A binder at this site on an actinomycete ester cyclase had to cover a helix and the neighboring strands, where hydrophobic side chains lie among acidic and basic ones. The chemical problem was to bury the nonpolar surface while giving charged groups and exposed backbone either a hydrogen-bond partner or access to water. All structures and binding effects here were computed, and none was tested by experiment.

Target sequence: MTSSITSEMGGVDFRQRAQMVKTLMTDARLEAEEVLTADGTLAWRWTITGRHVGKMLGVQPTGREVRLAGLSLDRFEDGTVVEHWEFPDLAGFLEQFS

Starting minibinder, 86 residues: MISKKLQKALEKLFKKVLKKSGLSKKDIRIFAELIVYFFSGDNEKVKEILKKGDNKKVVKEFKKFLKNRDPEDVKEIAQIMFAFVN

Co-folded model of the target and the binder:
């Protein structure tokens, strides 16, 4: 059901993900909505908005202003990331096109 | 590789955030590199910087920052990193 979401590699290349998003959305902007911190853990809710110009989460470009929200969780030890989870809100994204 | 625009934007932020730390301009630059590598998951680069004896003060401040993170600083870092990635 949600087979497209999870990474267990440790460390995740934020820059590569940002670069990819910017090829899919022009004028893309990230808002860090909420950040939660605990020992060795960073969790945050984010929103990215922009013009939909590339194939995104299975949807062909529409040319419309679109929004993608999601959650990320990073666990780190001694200054290095040892685990990363990312959960884009696929259902919320798709509702924009129905 | 860290772009010059991203590096400078983070250095500006950390001059303000780490004002009382006593870090030099060189140390602030290294701190900004650490932040980029950390959030990018480039653990080998982080470990390389953490190992150098000349970086003890920067390493101490980096670990302190990660332990005592202000959520607003984390938000600003994420937004800067996103804004300046090409």
């Amino acid at each position: 059901m949600t087979s497209s979401i999870t990474s267990e590699m440790g460390g995740v290349d934020f820059r590569q993900r940002a670069q990819m998003v910017k090829t899919l959305m022009t004028d893309a902007r990230l808002e860090a909505e909420e950040v939660l911190t605990a020992d060795g853990t960073l969790a945050w809710r984010w929103t990215i908005t922009g013009r939909h110009v590339g194939k995104m989460l299975g949807v062909q470009p529409t040319g419309r202003e679109v929004r993608l929200a999601g959650l990320s969780l990073d666990r780190f030890e001694d200054g290095t990331v040892v685990e990363h989870w990312e959960f884009p809100d696929l259902a919320g994204f798709l509702e924009q096109f129905s | 590789m860290i772009s010059k625009k991203l590096q400078k934007a983070l250095e500006k932020l950390f001059k303000k955030v780490l004002k009382k730390s006593g870090l030099s301009k060189k140390d602030i630059r290294i701190f900004a590199e650490l932040i980029v590598y950390f959030f990018s998951g480039d653990n080998e680069k982080v470990k390389e910087i953490l190992k150098k004896g000349d970086n003890k003060k920067v390493v101490k401040e980096f670990k302190k920052f990660l332990k005592n993170r202000d959520p607003e600083d984390v938000k600003e870092i994420a937004q800067i990193m996103f804004a300046f990635v090409n």

The binder initially laid its fifth helix between the target's helix and strands, while its second, third and fourth helices met the stretch from target F76 to V81. A script made each mutant from the best design so far, and edits were carried forward only when the mutant was predicted to do better.

Applied to the starting design, F38->V with K75->W was predicted to strongly disfavor binding. Binder F38, in the second helix, had rested against target F76, G79, T80 and V81. Binder K75, in the fifth, had lain along target A32, E34 and V35 and hydrogen-bonded to the E33 backbone. Valine has less reach than phenylalanine, and tryptophan replaces a flexible cation with a rigid ring. The mutant found no reliable placement, and either edit could have been responsible.

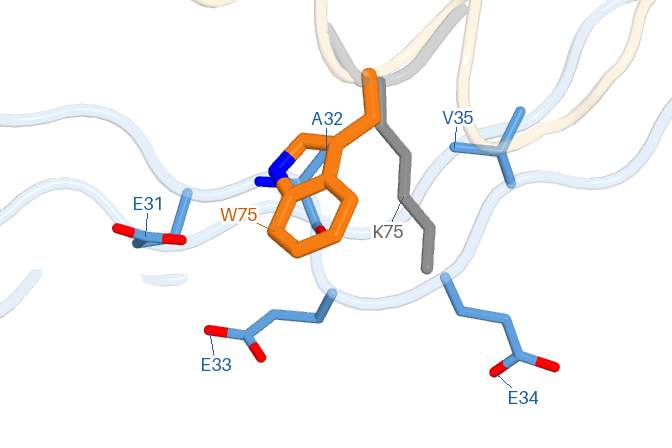
K75->W near target E31 to V35, with the old side chain in gray, the new one in orange and target residues in blue. Dashes in these pictures mark polar contacts in a single prediction; the text goes by what most predictions agree on, which may be fewer bonds.

For the binder carrying S40->A and F82->M, modeled association was heavily disfavored relative to the best design so far. Binder S40 had made a backbone-to-backbone hydrogen bond with target D13. Binder F82, late in the fifth helix, had occupied a pocket formed by target F14, A18, V21, K22, A28, R29, L30 and I48. Methionine may have filled it less well than a flat ring, but the complex was too uncertain to tell.

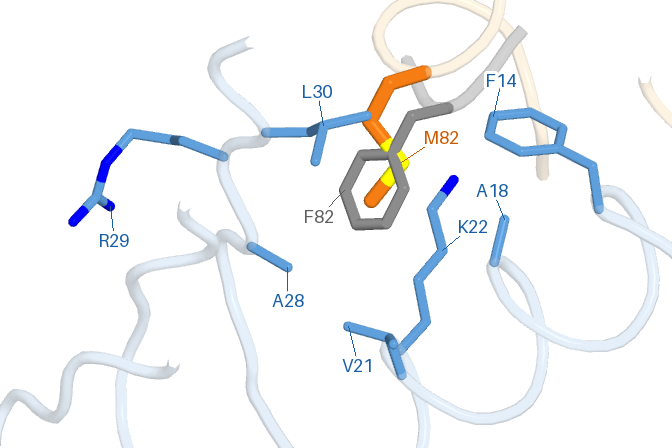
F82->M beside target F14, A18, V21, K22 and A28 to L30.

In the mutant with Q79->S and F82->E, predicted recognition of the target was much poorer. Binder Q79 had touched target A32 and hydrogen-bonded to its backbone, which the shorter serine might not reach. Glutamate offered a charge to a largely nonpolar pocket. Both were plausible liabilities, and no dependable pose emerged.

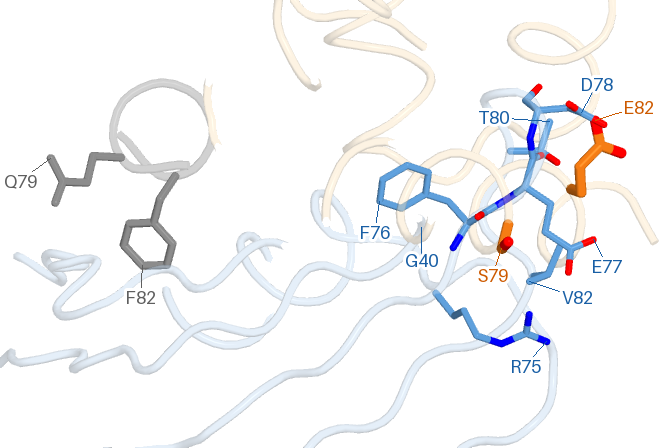
Q79->S and F82->E laid onto the earlier pose, with target G40, R75 to D78, T80 and V82 drawn.

With R69->H and P71->V, the computed grip was about as tight as before. Binder R69, in the loop before the fifth helix, had touched target T37 and F76 and hydrogen-bonded to the backbone of A38 and T41. Histidine kept only the T37 contact, while valine sat against target V35 as proline had. The arginine's bonds were perhaps worth little, unless valine compensated. Neither edit was kept.

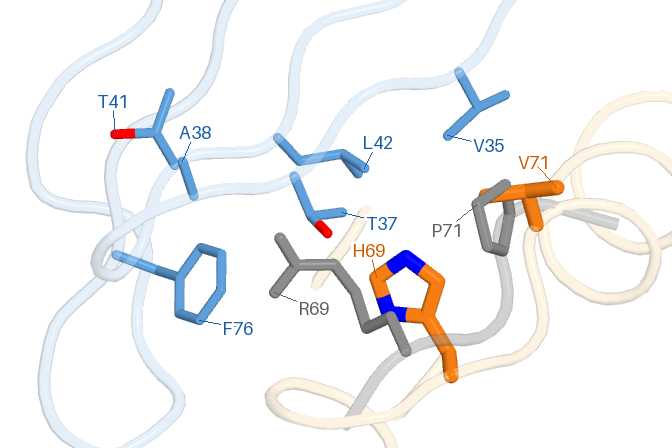
R69->H and P71->V near target V35, T37, A38, T41, L42 and F76.

V74->Y together with F82->L probably impaired binding severely, according to the model. Binder V74 had nestled against target V35 and L42, where tyrosine might be too bulky, and leucine brought a smaller, branched shape to the F82 pocket. With no settled arrangement to inspect, the two effects could not be separated.

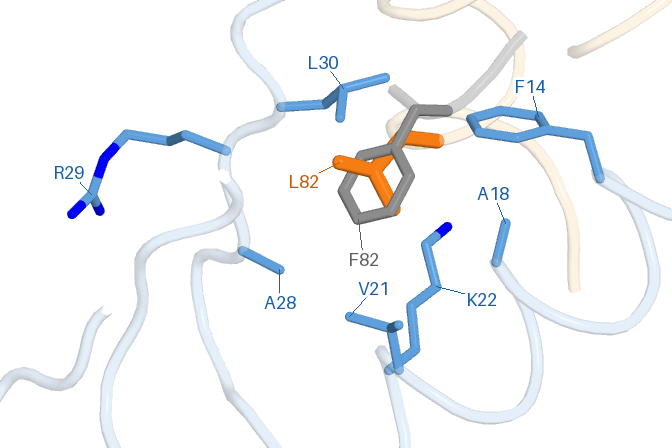
F82->L beside target F14, A18, V21, K22 and A28 to L30.

For K75->T alone, the prediction was a large reduction in binding. The model could no longer place the binder with confidence. Threonine is short and a poor helix former, so it likely could neither lie along target A32 to V35 nor reach the E33 backbone as lysine had.

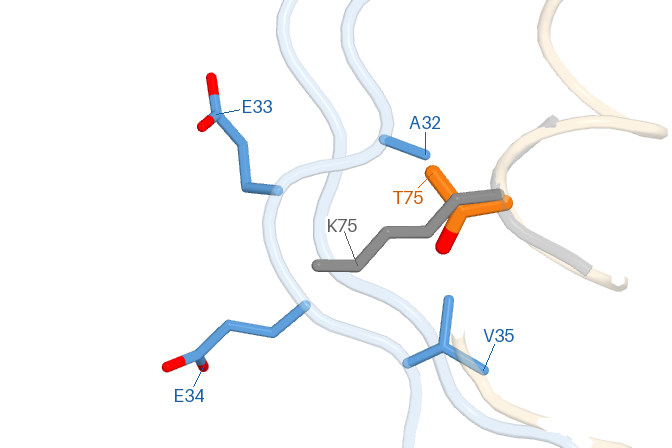
K75->T laid onto the earlier pose, beside target A32 to V35.

Applied to the best design so far, S40->H with F82->Y was expected to disfavor binding sharply. Histidine added bulk where the binder's backbone met target D13, and tyrosine added a hydroxyl to the ring that had sat among target A18, V21 and L30. Burying a hydroxyl without a partner is costly, though the unresolved pose left that a guess.

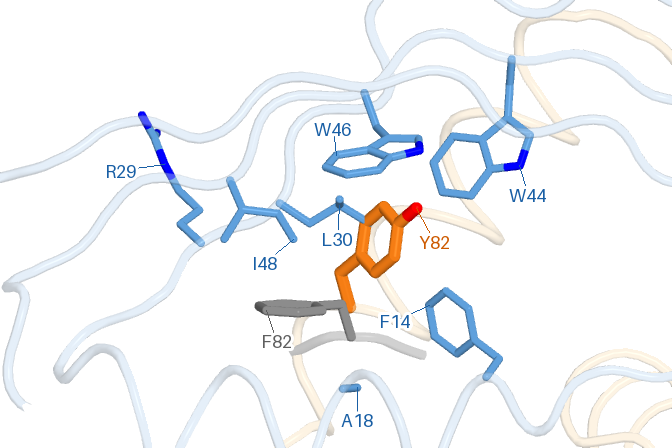
F82->Y laid onto the earlier pose, with target F14, A18, R29, L30, W44, W46 and I48.

For the binder carrying K75->E, predicted association was disfavored relative to the best design so far. No trustworthy pose remained. Glutamate would bring negative charge close to target E33 and E34, yet it did less harm than neutral threonine. Charge therefore seemed only part of the explanation, with length or helix preference also counting.

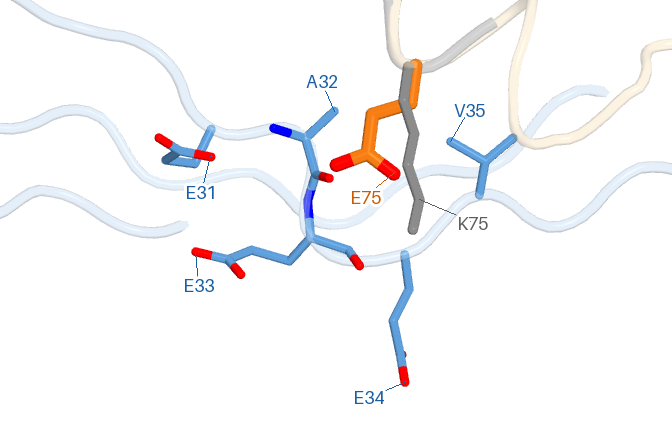
K75->E laid onto the earlier pose, beside target E31 to V35.

In the S40->M mutant, modeled recognition was essentially intact. The backbone hydrogen bond to target D13 gave way to a contact with target R15, possibly an even trade. The position evidently had room for a longer side chain, which cast more suspicion on the F82 edits paired with S40 edits earlier. The serine stayed.

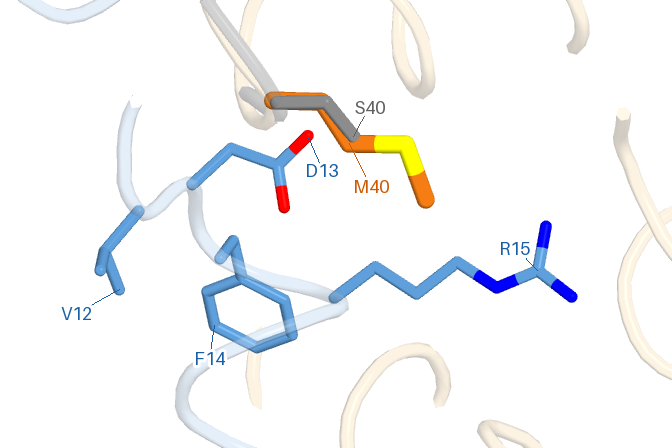
S40->M beside target V12, D13, F14 and R15.

The mutant with N43->S and K47->R had a looser predicted grip than before. Both original residues, in the binder's third helix, had leaned on target T80, and N43 had hydrogen-bonded to the V81 backbone. Their replacements only grazed this strand, and binder L66 lost target F76. Poorer coverage of that edge probably explained the decline.

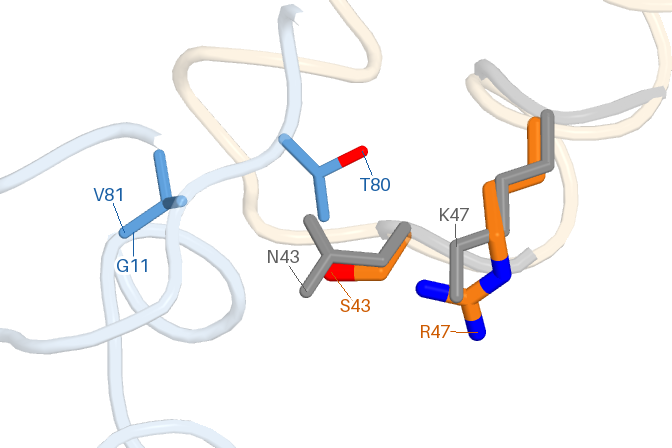
N43->S and K47->R near target G11, T80 and V81.

F38->P with A83->V probably did great damage to binding, by the model's estimate. Proline removed the ring that had covered target F76 and G79 to V81, and could have distorted the binder's second helix. Binder A83 had hydrogen-bonded through its backbone to target K22, and valine suits a helix less well. No convincing complex formed.

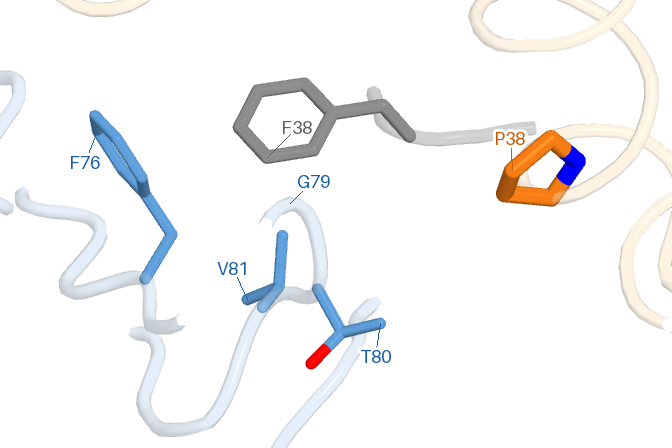
F38->P laid onto the earlier pose, beside target F76 and G79 to V81.

The prediction for V36->A with K47->Y was reduced binding. Binder V36 had only brushed target R15, K47 had touched target T80, and neither replacement held a consistent contact. Binder F38 and F39 picked up target G11, V12 and F14 but lost V81 and L42, while binder N43 left T80. The binder seemed to have slid toward the target's N-terminal loop at the expense of the strands.

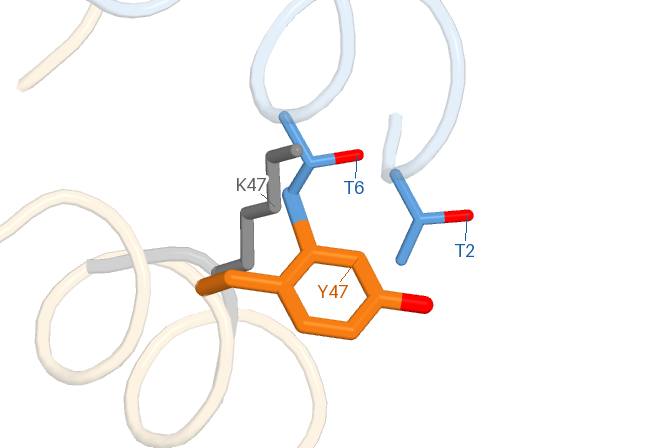
K47->Y near target T2 and T6, with the old binder laid onto the new pose.

Applied to the best design so far, R69->Q was predicted to favor binding. Glutamine kept the arginine's contacts with target T37 and F76 and its hydrogen bonds to the A38 and T41 backbone, so the contacts did not explain the gain. A shorter, neutral amide may do the same job at a lower cost in lost flexibility and hydration. This mutant became the best design so far.

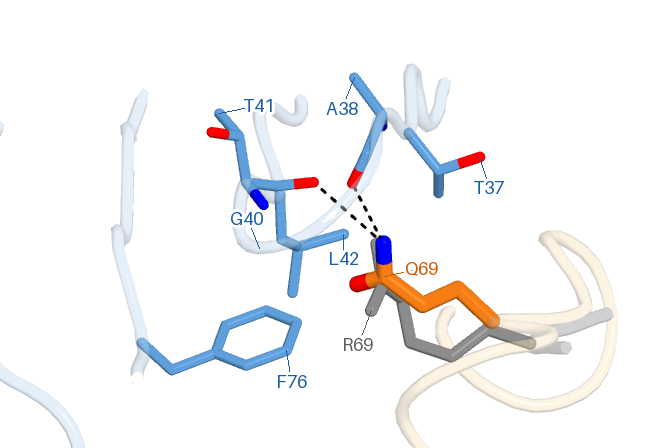
R69->Q near target T37, A38, G40, T41, L42 and F76.

For the binder carrying K75->E and F82->Y on top of Q69, computed association was strongly disfavored. The edits put an acid beside target E33 and E34 and a hydroxyl at the nonpolar pocket, and the pose was again uncertain. The drop exceeded that for K75->E alone, hinting that tyrosine added a penalty, although the parent designs differed.

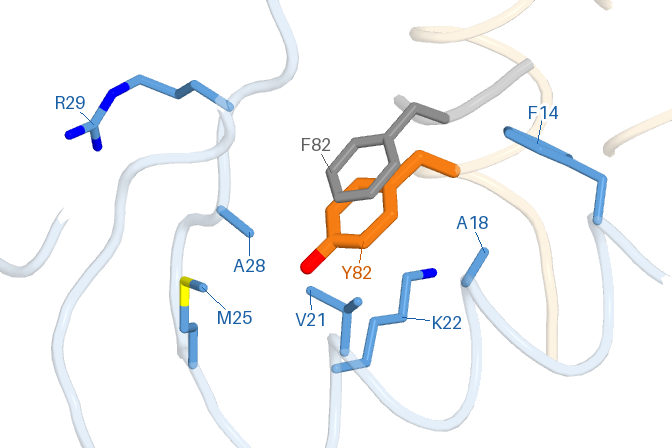
F82->Y beside target F14, A18, V21, K22, M25, A28 and R29.

In the mutant with F38->A and A78->F, predicted recognition was much better. Binder A78, in the fifth helix, had reached only target W44, whereas phenylalanine also met F14 and L42, apparently filling spare hydrophobic space. Alanine at binder position 38 kept little contact with the target, but binder F39 took up target F76, Y37 met R15, and S40 bonded backbone to backbone with F14. Binder Q69 lost its hydrogen bonds and its contact with target F76. The new ring and the rearrangement may both have helped, and the pair was carried forward.

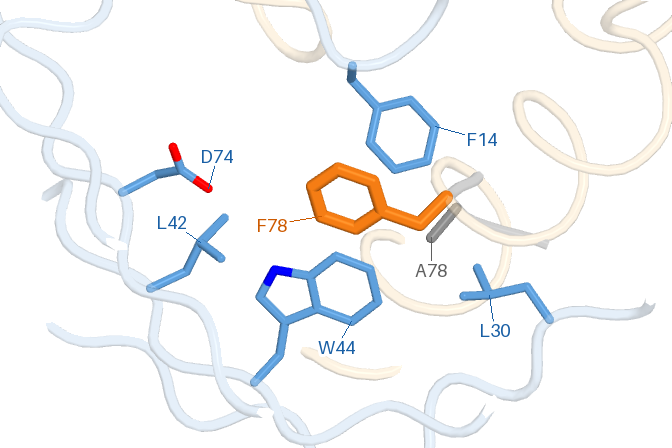
A78->F among target F14, L30, L42, W44 and D74.

With P71->L and F84->L, the modeled grip was far looser than before. Leucine at the start of the binder's fifth helix added target T37 to the V35 contact, while binder position 84 still only skimmed target K22. Binder F39 lost target L42. These small changes hardly accounted for so large a drop.

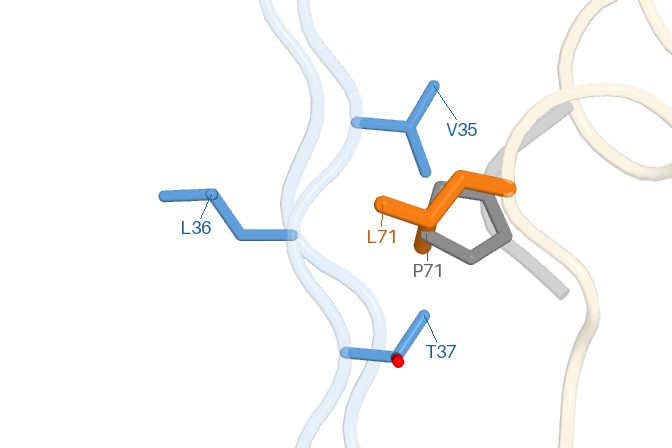
P71->L beside target V35, L36 and T37.

N43->Q with F78->Y probably improved binding, as modeled. Tyrosine kept the ring against target F14, L42 and W44 and added hydrogen bonds to W44 and D74, so this hydroxyl had polar partners. Binder Q43 still touched target T80 but lacked asparagine's bond to the V81 backbone, which now paired with the backbone of binder A38. Binder F39 replaced S40 in bonding to target F14, binder Y37 left target R15, and binder D42 moved away from the like-charged target D13. The tyrosine's bonds were an appealing explanation, though neither edit was tried alone. Both were carried forward.

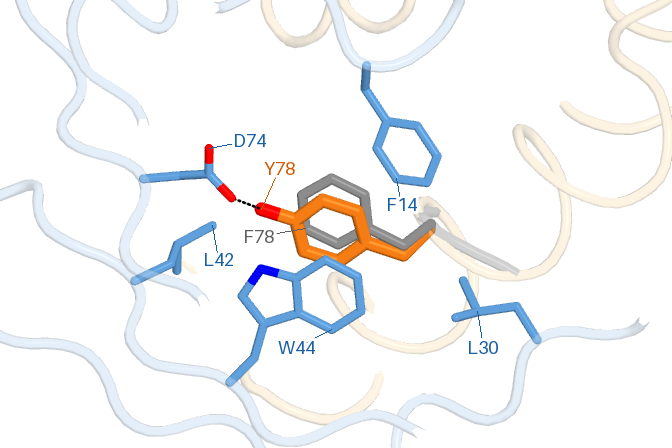
F78->Y among target F14, L30, L42, W44 and D74.

For F82->W alone, the prediction was a steep reduction in binding. Tryptophan touched the same pocket residues as phenylalanine and even hydrogen-bonded to the backbone of target A28. Farther off, binder Q43, K47 and K63 gained contacts, but binder A38 lost its bond to target V81, Q69 left L42 and K75 left E34. The larger ring may have fitted only by shifting the rest of the binder.

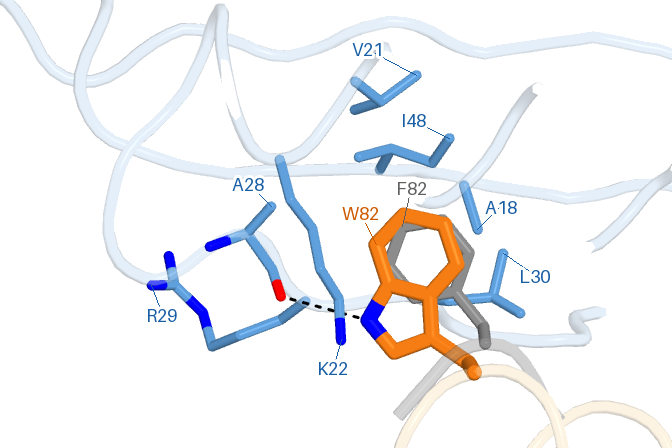
F82->W among target A18, V21, K22, A28 to L30 and I48.

Applied to the best design so far, M1->E with F82->W was predicted to disfavor binding greatly. The binder's N-terminal residue lost its backbone hydrogen bond to target R15, and glutamate made almost no contact with that arginine despite the opposite charge. Tryptophan again bonded to target A28 but no longer touched F14, and binder A38 and F39 lost their backbone bonds. Tryptophan alone had been enough for a large loss, so glutamate's share was unclear.

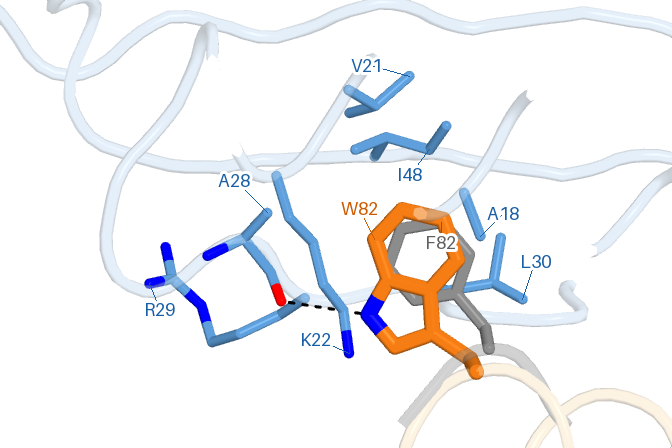
F82->W, from the mutant also carrying M1->E, among target A18, V21, K22, A28 to L30 and I48.

The best design overall carried F38->A, N43->Q, R69->Q and A78->Y, the tyrosine arriving by way of phenylalanine. It had a confidently modeled interface and was predicted to bind far better than the start.

Final sequence: MISKKLQKALEKLFKKVLKKSGLSKKDIRIFAELIVYAFSGDQEKVKEILKKGDNKKVVKEFKKFLKNQDPEDVKEIYQIMFAFVN

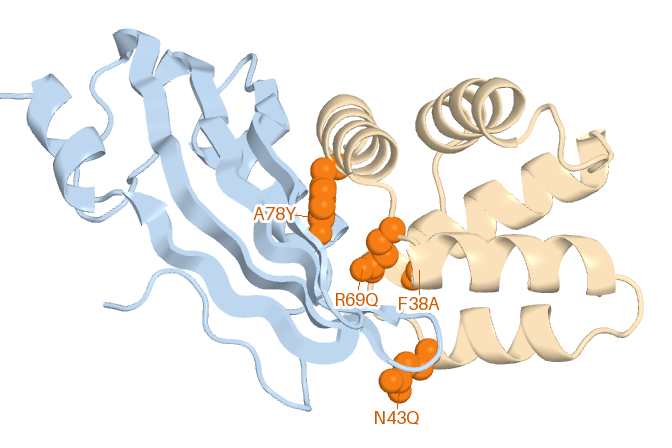
The final complex, with the target in pale blue, the binder in pale orange and side chains that differ from the start as orange spheres.

The predictions favored an interface carried by the binder's fifth helix. Position 82 did best with phenylalanine in the pocket around target A18, V21, L30 and I48. Every mutant that replaced it fared far worse, though only tryptophan was tried alone. At position 78, the favored designs had an aromatic ring against target F14, L42 and W44, best of all a tyrosine within bonding reach of W44 and D74. Position 75 preferred a long, positive lysine along the acidic strand at target E33 and E34.

Around that core, the predictions favored glutamine over arginine at binder position 69 and tolerated methionine at 40. Alanine at 38 and glutamine at 43 suited the strand at target T80 and V81, although each arrived with another edit. The changes to avoid were resizing the ring at 82 or making it polar, putting a short or acidic residue at 75, and giving up contact with target T80.